# Side-chain replacements in an antibody Fv against PqqD

The target was coenzyme PQQ synthesis protein D (PqqD) from Sphingobacteriaceae.

Target sequence, whose residues carry no prefix: MVNLQSILKRNDANFLASELGNETVIMDINTGDYLGLNEVSTDIWKMLQQPLAANDVVDNLLALYNVSRGECEKQTLAFLNQMLEQHMISISV

Starting Fv, numbered sequentially along its heavy (H:) and light (L:) chains: VH: EVQLQESGAELVRPGTSVKMSCKAAGYNSFFDYIGWVKQRPGHGLEWIGDISPTTGDTNYNEKFKGKATLTADTSSSTAYMQLSSLTSEDSALYYCARAAFGEGGAFDYWGQGTLVTVSA VL: DIVMTQSPASLSASVGETVTITCRASENIDNALTWYQQKQGKSPQLLVYNTNKFFEGVPSRFSGSGSGTQFSLKINSLQPEDFGSYYCQHRDDDVTTFGTGTKLEIK

Computed backbone of the complex, before any changes:
């Protein structure tokens, strides 16, 4: 379960990403399955090129998008938990 | 580009319920809200509520609490609205619309509308 | 709840004229104001968000302005396709409110 203090890192060993405009297509190397990321989720994926705390992801999004902190936190945590569940990211110890 | 396709027109009797759908064609709708808007002739646009497919959170206009129920199925990219205890006041055109993250709650793409006619 | 009141409720104008439609918020909404155009028999279409940010494909003859509680949509040199209804809208954190509407008719 991701919280705002969780440090997230990408599972680049098992997933390949390709950018198309402001969006991203990610392939699971083992299954060949694809996932599309829209503009906002692509921004997050790019931020995670290096390990980053969820709160820092939120701060970066607030600099890019005009939204309240509360809404941004709620959406970001839900998205990151879905990525964690699919093993596309992990929590750094 | 997002395309929203709403379910077809409904002719229903008072006191019954109706459930309509709004399907988003394309990719994952991360960070989006799907809103529902009522329009009766002469009454303008009236916001019913919205749902985040990502979080599952719903927001309702107080006027429509108990009348409208919003759900979403992320696996099919479909949002639903159920209207209960129908009366003639519920006869209207019902739009779904997408609100993108960071656009101040603006609805940038709209469905074609679902016409609901409540007739005794 | 925030109430959004538009003026005028209806307006008649000729092609080529310049018109201004206003939207008044019952409390301060900073710059969080959206405008829609709805042509007869069609779904609403986004014109302007965040007071003066234009959605893709909106003609340059449209301009949005205002802050706080008073906002305007100005249409320079009206074209035949500009006639229809206009709505403002604001989103508080969890509540969306549409304005009362302005119908723009050909004179």

Every structure and outcome here reflects how a prediction model saw the interface, and none was measured in a laboratory.

## Candidate 1

The replacements were H:Phe30 to Glu, H:Asp32 to Asn and H:Thr55 to Leu. The phenylalanine had rested on Ser41 and Phe79, the aspartate had grazed Gln75, and the threonine had touched Lys74 and Gln75. Relative to the starting design, predicted affinity was lowered.

H:Glu30 hydrogen-bonded to Ser41 and H:Leu55 reached Ala78, but H:Ser52 lost its bond to Gln75. The larger leucine may have disturbed its loop.

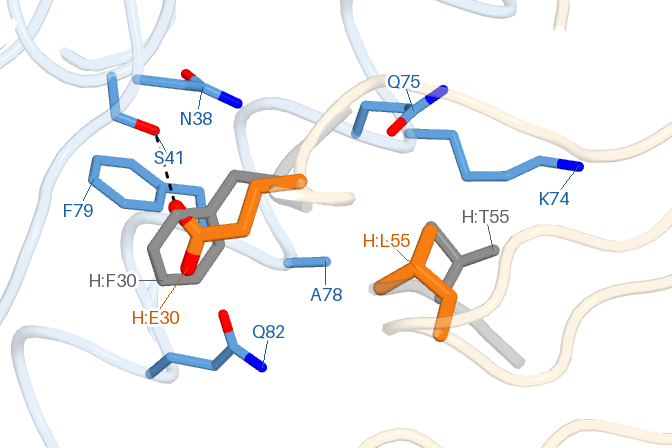
H:Phe30 to Glu and H:Thr55 to Leu near Ser41, Gln75 and Phe79, with old side chains gray, new ones orange and target residues blue. Dashes in these pictures mark polar contacts in a single prediction; the text follows the consensus of the predictions, so the two can differ.

## Candidate 2

This candidate combined H:Tyr33 to Arg, H:Ser52 to Tyr, H:Thr55 to Ser and H:Gly102 to Ala. H:Tyr33 had hydrogen-bonded to Glu71 and H:Ser52 to Gln75, while H:Thr55 lay against Lys74 and Gln75 and H:Gly102 skimmed Tyr65. The binder was predicted to outperform the start and became the current lead.

H:Tyr52 took over the bond to Glu71 and H:Ser55 the bond to Gln75. H:Ala102 met Tyr65, and L:Arg91 formed a salt bridge with Glu71, which H:Arg33 only brushed. Better polar pairing probably helped, though no replacement was tested alone.

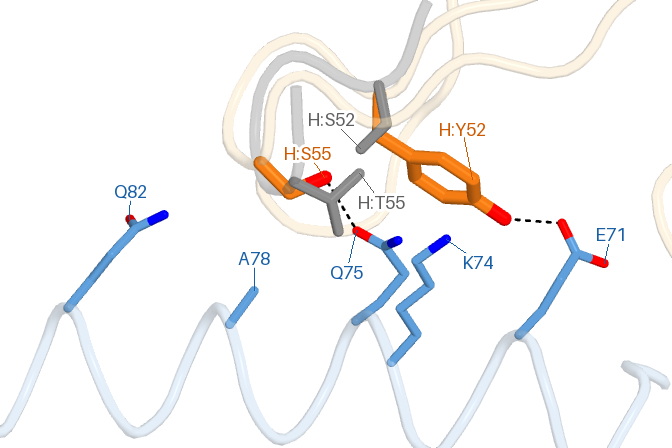
H:Thr55 to Ser and H:Ser52 to Tyr beside Glu71 and Gln75.

## Candidate 3

H:Phe31, H:Phe101 and H:Gly105 each changed to Leu. H:Phe31 had nestled among Val40, Ile44, Gln75, Thr76 and Phe79, and H:Phe101 among Val40, Tyr65, Val67 and Cys72; the glycine had no steady partner. The modelled binder engaged the target more tightly than the current lead did, and replaced it.

The pose shifted. H:Leu31 lay against Leu37 and Asn38, its backbone bonding to Asn38. H:Leu101 touched Val40, Val67 and Gln75, and H:Leu105 reached Glu71. Trading rigid rings for smaller hydrophobic groups may have let the loops settle better.

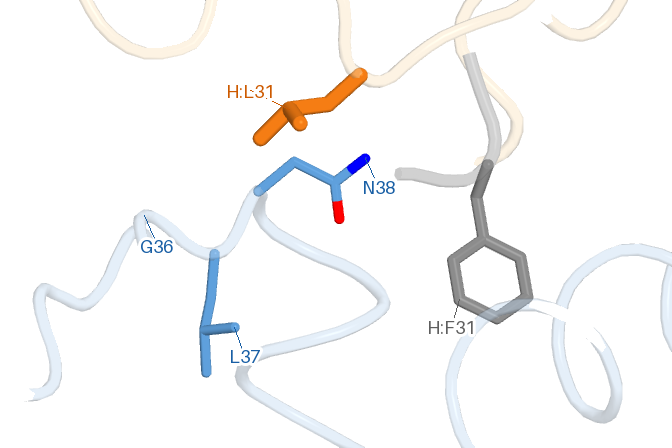
H:Phe31 to Leu near Leu37 and Asn38, with the old binder laid onto the new pose.

## Candidate 4

H:Phe107 to Leu altered a residue without steady target contact, and L:Ala32 to Ser one that grazed Asn66. Predicted affinity was neither clearly raised nor lowered, so the current lead stayed.

L:Ser32 hydrogen-bonded to Asn66, while H:Leu107 remained unengaged. A new hydrogen bond often just replaces one to water, which may explain the tie.

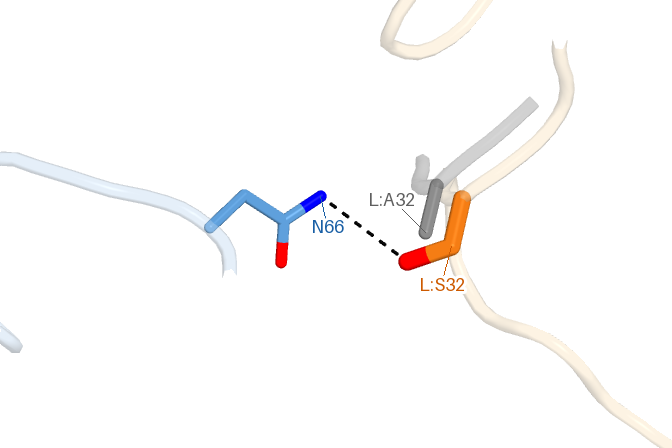
L:Ala32 to Ser beside Asn66.

## Candidate 5

Next came H:Arg33 to Trp and H:Tyr52 to Trp. By now the arginine formed a salt bridge with Glu71, and the tyrosine leaned on Gln75. With both in place, the binder was predicted to underperform the current lead.

H:Trp33 hydrogen-bonded to Glu71, and H:Trp52 covered Lys74, Gln75 and Ala78. The wider coverage apparently did not repay losing the salt bridge and the H:Leu31 backbone bond to Asn38.

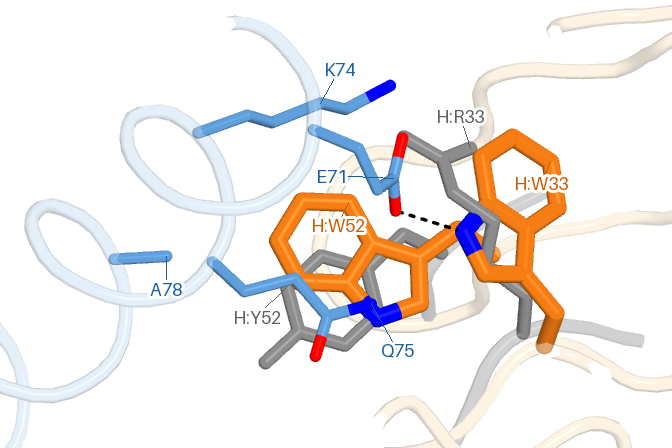
H:Arg33 to Trp and H:Tyr52 to Trp facing Glu71, Lys74, Gln75 and Ala78.

## Candidate 6

H:Phe30 to Glu was paired with H:Thr54 to Leu. The phenylalanine no longer had a steady partner, and the threonine only skimmed Ala78 and Gln82. The binder was expected to hold the target more tightly than the current lead, and both replacements were carried forward.

H:Glu30 hydrogen-bonded to Gln82, H:Leu54 settled against Ala78 and Gln82, and H:Asn28 bonded to the Gly36 backbone. The same glutamate had appeared in candidate 1, so its value may depend on the pose and accompanying replacements.

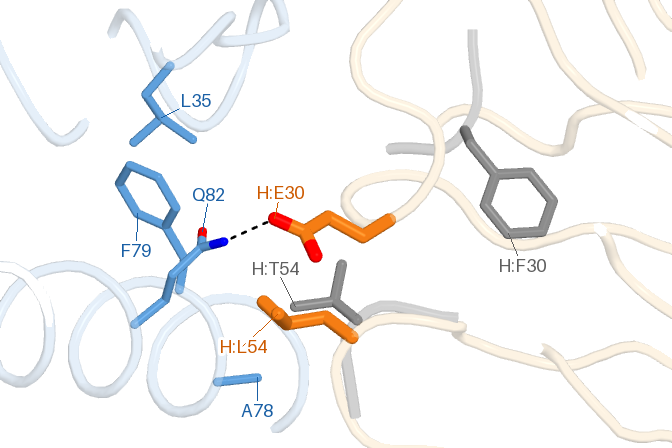
H:Thr54 to Leu and H:Phe30 to Glu near Ala78 and Gln82.

## Candidate 7

The replacements were H:Asn28 to Leu, H:Glu30 to Asn, H:Ala102 to Trp and H:Gly104 to Phe. H:Asn28 had bonded to Gly36 and H:Glu30 to Gln82; the alanine touched Glu39 and Tyr65, and the glycine grazed Asn66 and Val67. Computed affinity fell far below the current lead's.

H:Trp102 lodged among Val40, Leu61, Tyr65 and their neighbours, the pose shifted, and both bonds disappeared. Accommodating the large ring may have pulled the binder out of register.

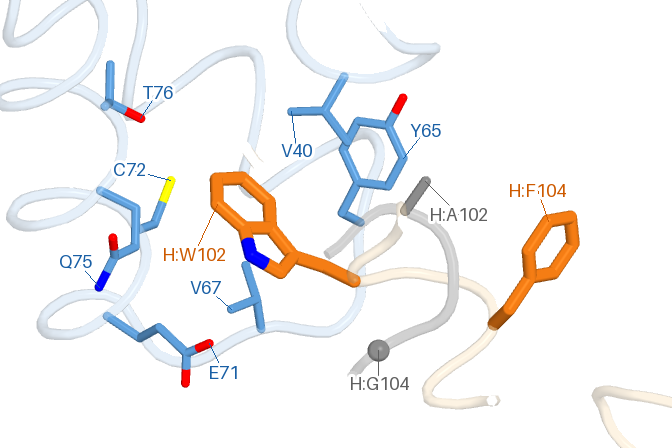
H:Ala102 to Trp and H:Gly104 to Phe with Val40, Tyr65 and Val67.

## Candidate 8

This candidate carried H:Asp32 to Glu, H:Ser55 to Arg and H:Leu101 to Ile. The aspartate had bonded to Asn38, the serine had brushed Ala78, and the leucine had touched Val40, Val67 and Gln75. In the prediction, it underperformed the current lead.

H:Glu32 kept its bond, H:Arg55 leaned on Ala78 and H:Ile101 added Tyr65. However, H:Leu31 lost Leu37 and its backbone bond to Asn38, possibly outweighing those gains.

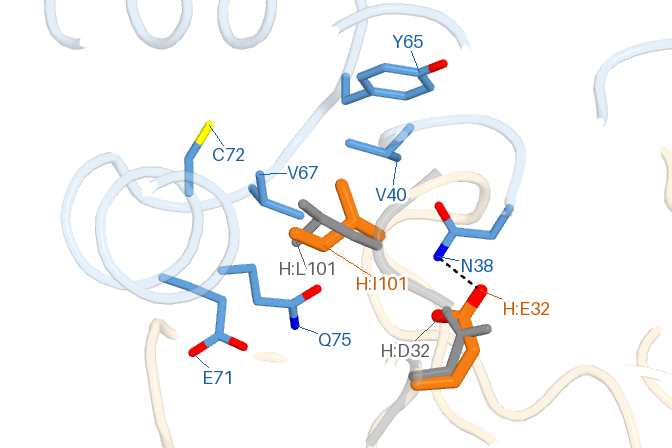
H:Leu101 to Ile and H:Asp32 to Glu near Asn38, Val40 and Tyr65.

## Candidate 9

H:Leu54 to Gln, H:Ala102 to Trp and L:Asp93 to Glu came together. The leucine had covered Ala78 and Gln82, the alanine had met Glu39 and Tyr65, and the aspartate had bonded to Ser68. The modelled binder engaged the target far less tightly than the current lead did.

H:Trp102 bonded to Glu39, but H:Gln54 scarcely reached Ala78, and the bonds to Ser68, Gly36 and Gln82 vanished. Bulk at H:102 and polarity at H:54 may both have contributed.

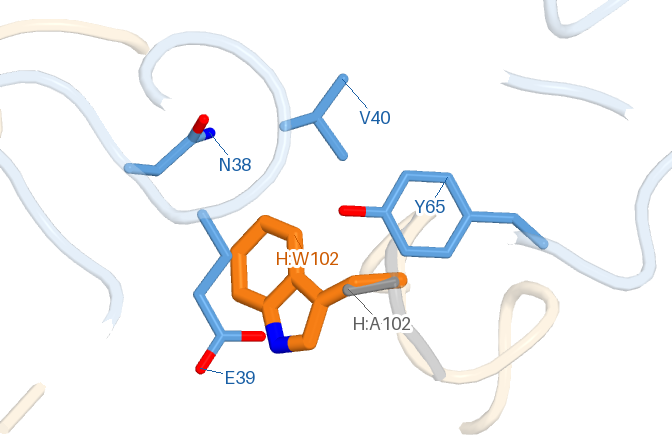
H:Ala102 to Trp beside Asn38, Glu39, Val40 and Tyr65.

## Candidate 10

H:Asn28 to Leu, H:Tyr52 to Trp and H:Leu101 to Ile changed residues that had touched Gly36, Gln75 and the Val40 patch, respectively. Relative to the current lead, predicted affinity was sharply lowered.

No reliable pose emerged, so contacts could not explain the result.

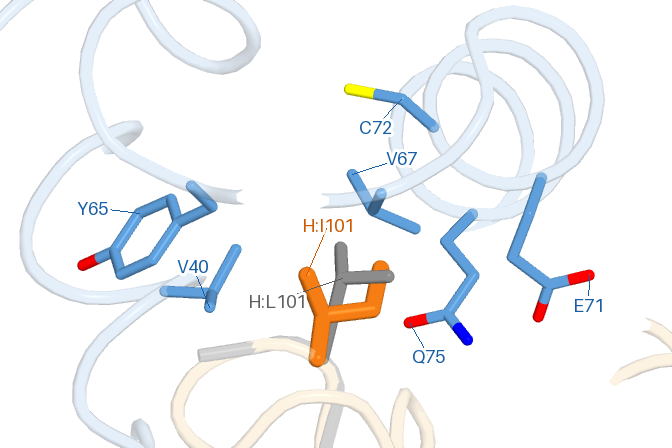
H:Leu101 to Ile with Val40, Val67 and Gln75.

## Candidate 11

The replacements were H:Leu31 to Asp, H:Tyr52 to Trp, H:Ser55 to Leu and H:Asp57 to Glu. H:Leu31 had held Leu37 and Asn38, H:Tyr52 had touched Gln75, H:Ser55 had grazed Ala78, and H:Asp57 had formed a salt bridge with Lys74. The binder was predicted to underperform the current lead by a wide margin.

H:Glu57 preserved the bridge and H:Trp52 spread along the helix, but H:Asp31 moved to Phe79. A charged group probably suited the leucine's former site poorly.

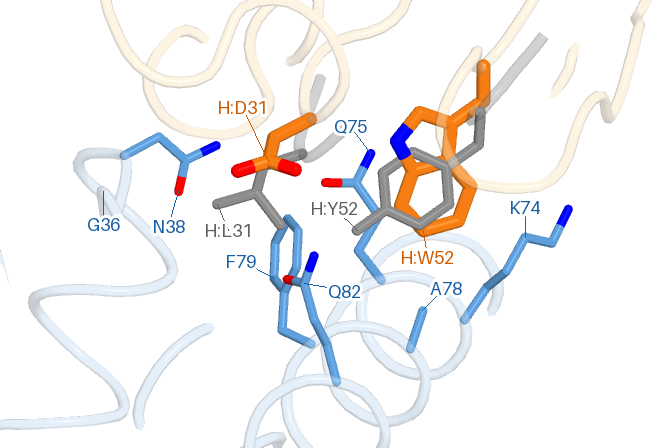
H:Leu31 to Asp and H:Tyr52 to Trp with Asn38, Gln75 and Phe79.

## Candidate 12

This candidate combined H:Ser55 to Thr, H:Asp57 to Ile, H:Leu101 to Val and L:Ala32 to Glu. The aspartate had paired with Lys74 and the leucine had occupied the Val40 patch; the serine and alanine had skimmed Ala78 and Asn66, respectively. Its predicted grip was far looser than the current lead's.

The binder docked differently, with H:Ile57 on Ala78 and Phe79 and H:Val101 on Gly70 and Lys74. Removing the salt bridge while shortening a hydrophobic anchor plausibly undermined the earlier pose.

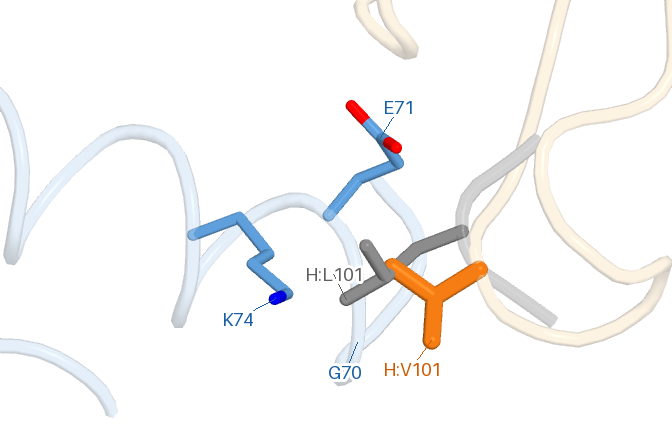
H:Leu101 to Val near Gly70 and Lys74, with the old binder laid onto the new pose.

## Candidate 13

H:Leu31 to Phe came with H:Tyr52 to Asp and H:Ala102 to Ser. The leucine had contacted Leu37 and Asn38, the tyrosine Gln75, and the alanine Glu39 and Tyr65. Against the current lead, computed affinity dropped steeply.

H:Phe31 returned to its original site by Ile44 and Phe79, H:Asp32 lost its bond to Asn38, and H:Asp52 hardly reached Gln75. The ring may have drawn its loop back toward the starting arrangement.

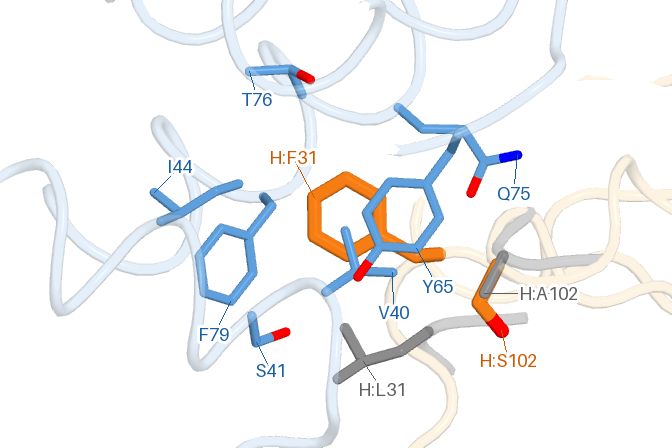
H:Leu31 to Phe and H:Ala102 to Ser near Ile44, Tyr65 and Phe79, with the old binder laid onto the new pose.

## Candidate 14

Here the replacements were H:Ser55 to Arg, L:Asn50 to Gly and L:Asp93 to Asn. The serine had brushed Ala78, while L:Asn50 hydrogen-bonded to Asn66 and L:Asp93 to Ser68. The binder was expected to fall far short of the current lead.

H:Arg55 rested on Ala78, but L:Gly50 lost steady contact and L:Asn93 only grazed Ser68. This suggested that the light chain's polar hold on this target loop mattered.

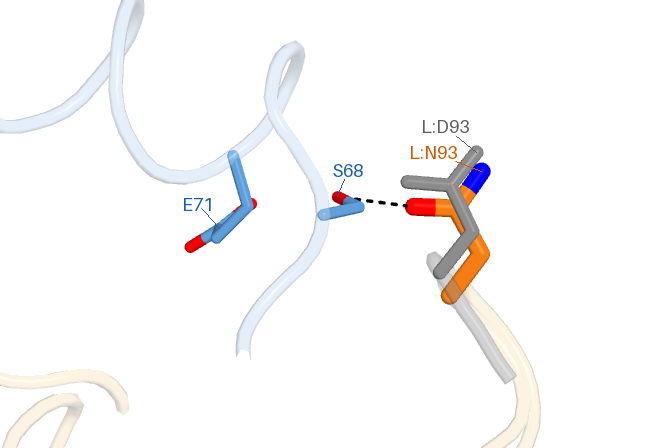
L:Asp93 to Asn near Ser68 and Glu71.

## Candidate 15

H:Ser55 to Trp and H:Ala102 to Pro changed the serine skimming Ala78 and the alanine against Glu39 and Tyr65. The binder was predicted to engage the target far less tightly than the current lead did.

It could not be placed with confidence, leaving tryptophan's bulk and proline's backbone constraint as conjectures only.

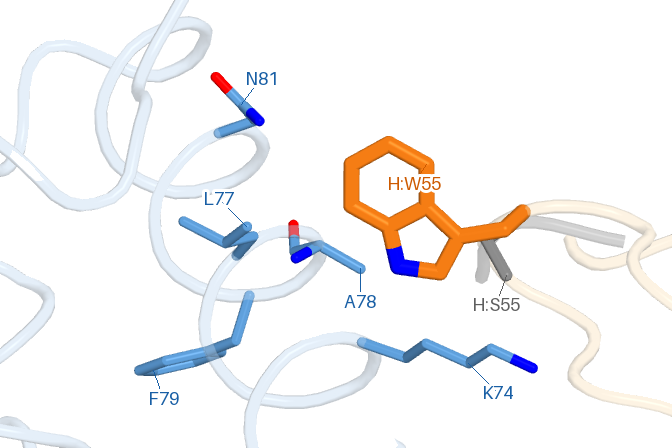
H:Ser55 to Trp near Lys74 and Ala78, with the variant laid onto the earlier design's pose.

## Candidate 16

This candidate bore H:Glu30 to Thr, H:Leu54 to Phe and H:Leu105 to Phe. H:Glu30 had bonded to Gln82, H:Leu54 had covered Ala78 and Gln82, and H:Leu105 had touched Glu71. Relative to the current lead, predicted affinity was greatly lowered.

Both rings kept the leucines' partners, and H:Phe105 added Val67 and Gln75. Yet H:Thr30 disengaged, H:Asn28 lost Gly36, and H:Leu31 lost its bond to Asn38. The rings may have propped that loop away from the target.

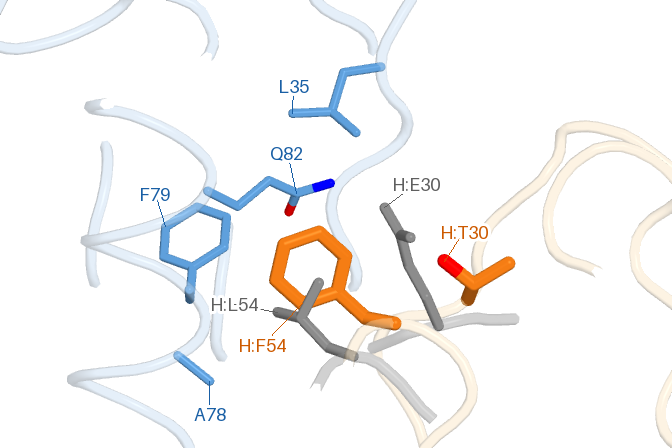
H:Leu54 to Phe and H:Glu30 to Thr near Ala78, Phe79 and Gln82.

## What the predictions favored

Candidate 6 was the best overall, with a confidently modelled interface and far better predicted binding than the start. It accumulated the replacements of candidates 2, 3 and 6.

Final sequence: VH: EVQLQESGAELVRPGTSVKMSCKAAGYNSELDRIGWVKQRPGHGLEWIGDIYPLSGDTNYNEKFKGKATLTADTSSSTAYMQLSSLTSEDSALYYCARAALAEGLAFDYWGQGTLVTVSA VL: DIVMTQSPASLSASVGETVTITCRASENIDNALTWYQQKQGKSPQLLVYNTNKFFEGVPSRFSGSGSGTQFSLKINSLQPEDFGSYYCQHRDDDVTTFGTGTKLEIK

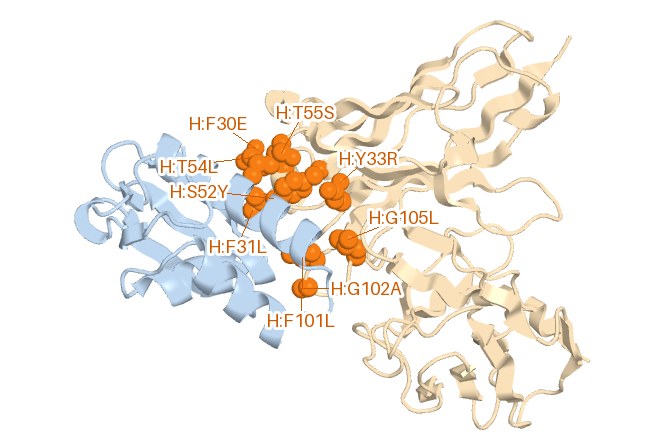
The whole final complex, with the target pale blue, the binder pale orange and side chains that differ from the start as orange spheres.

Because replacements came in groups, preferences at single positions remain inferences. The predictions favored moderately sized hydrophobic side chains: H:Leu31 on Leu37 and Asn38, H:Leu54 on Ala78 and Gln82, H:Leu101 on Val40 and Val67, and H:Leu105 on Glu71. Alongside them sat the ring of H:Tyr52 on Gln75 and the small H:Ala102 against Tyr65.

They also favored matched polar partners: H:Asn28 for the Gly36 backbone, H:Glu30 for Gln82, and H:Asp32 and the H:Leu31 backbone for Asn38. H:Arg33 and H:Asp57 supplied opposite charges for Glu71 and Lys74, while L:Asn31 and L:Asn50 bonded to Asn66 and L:Asp93 to Ser68.

The predictions disfavored combinations containing tryptophan at H:52 or H:102, large residues at H:55, beta-branched residues at H:101, or replacements that removed the light chain's hydrogen bonds. Extra local contact was repeatedly a poor trade when the hydrogen bond from H:Leu31 to Asn38 was lost with it.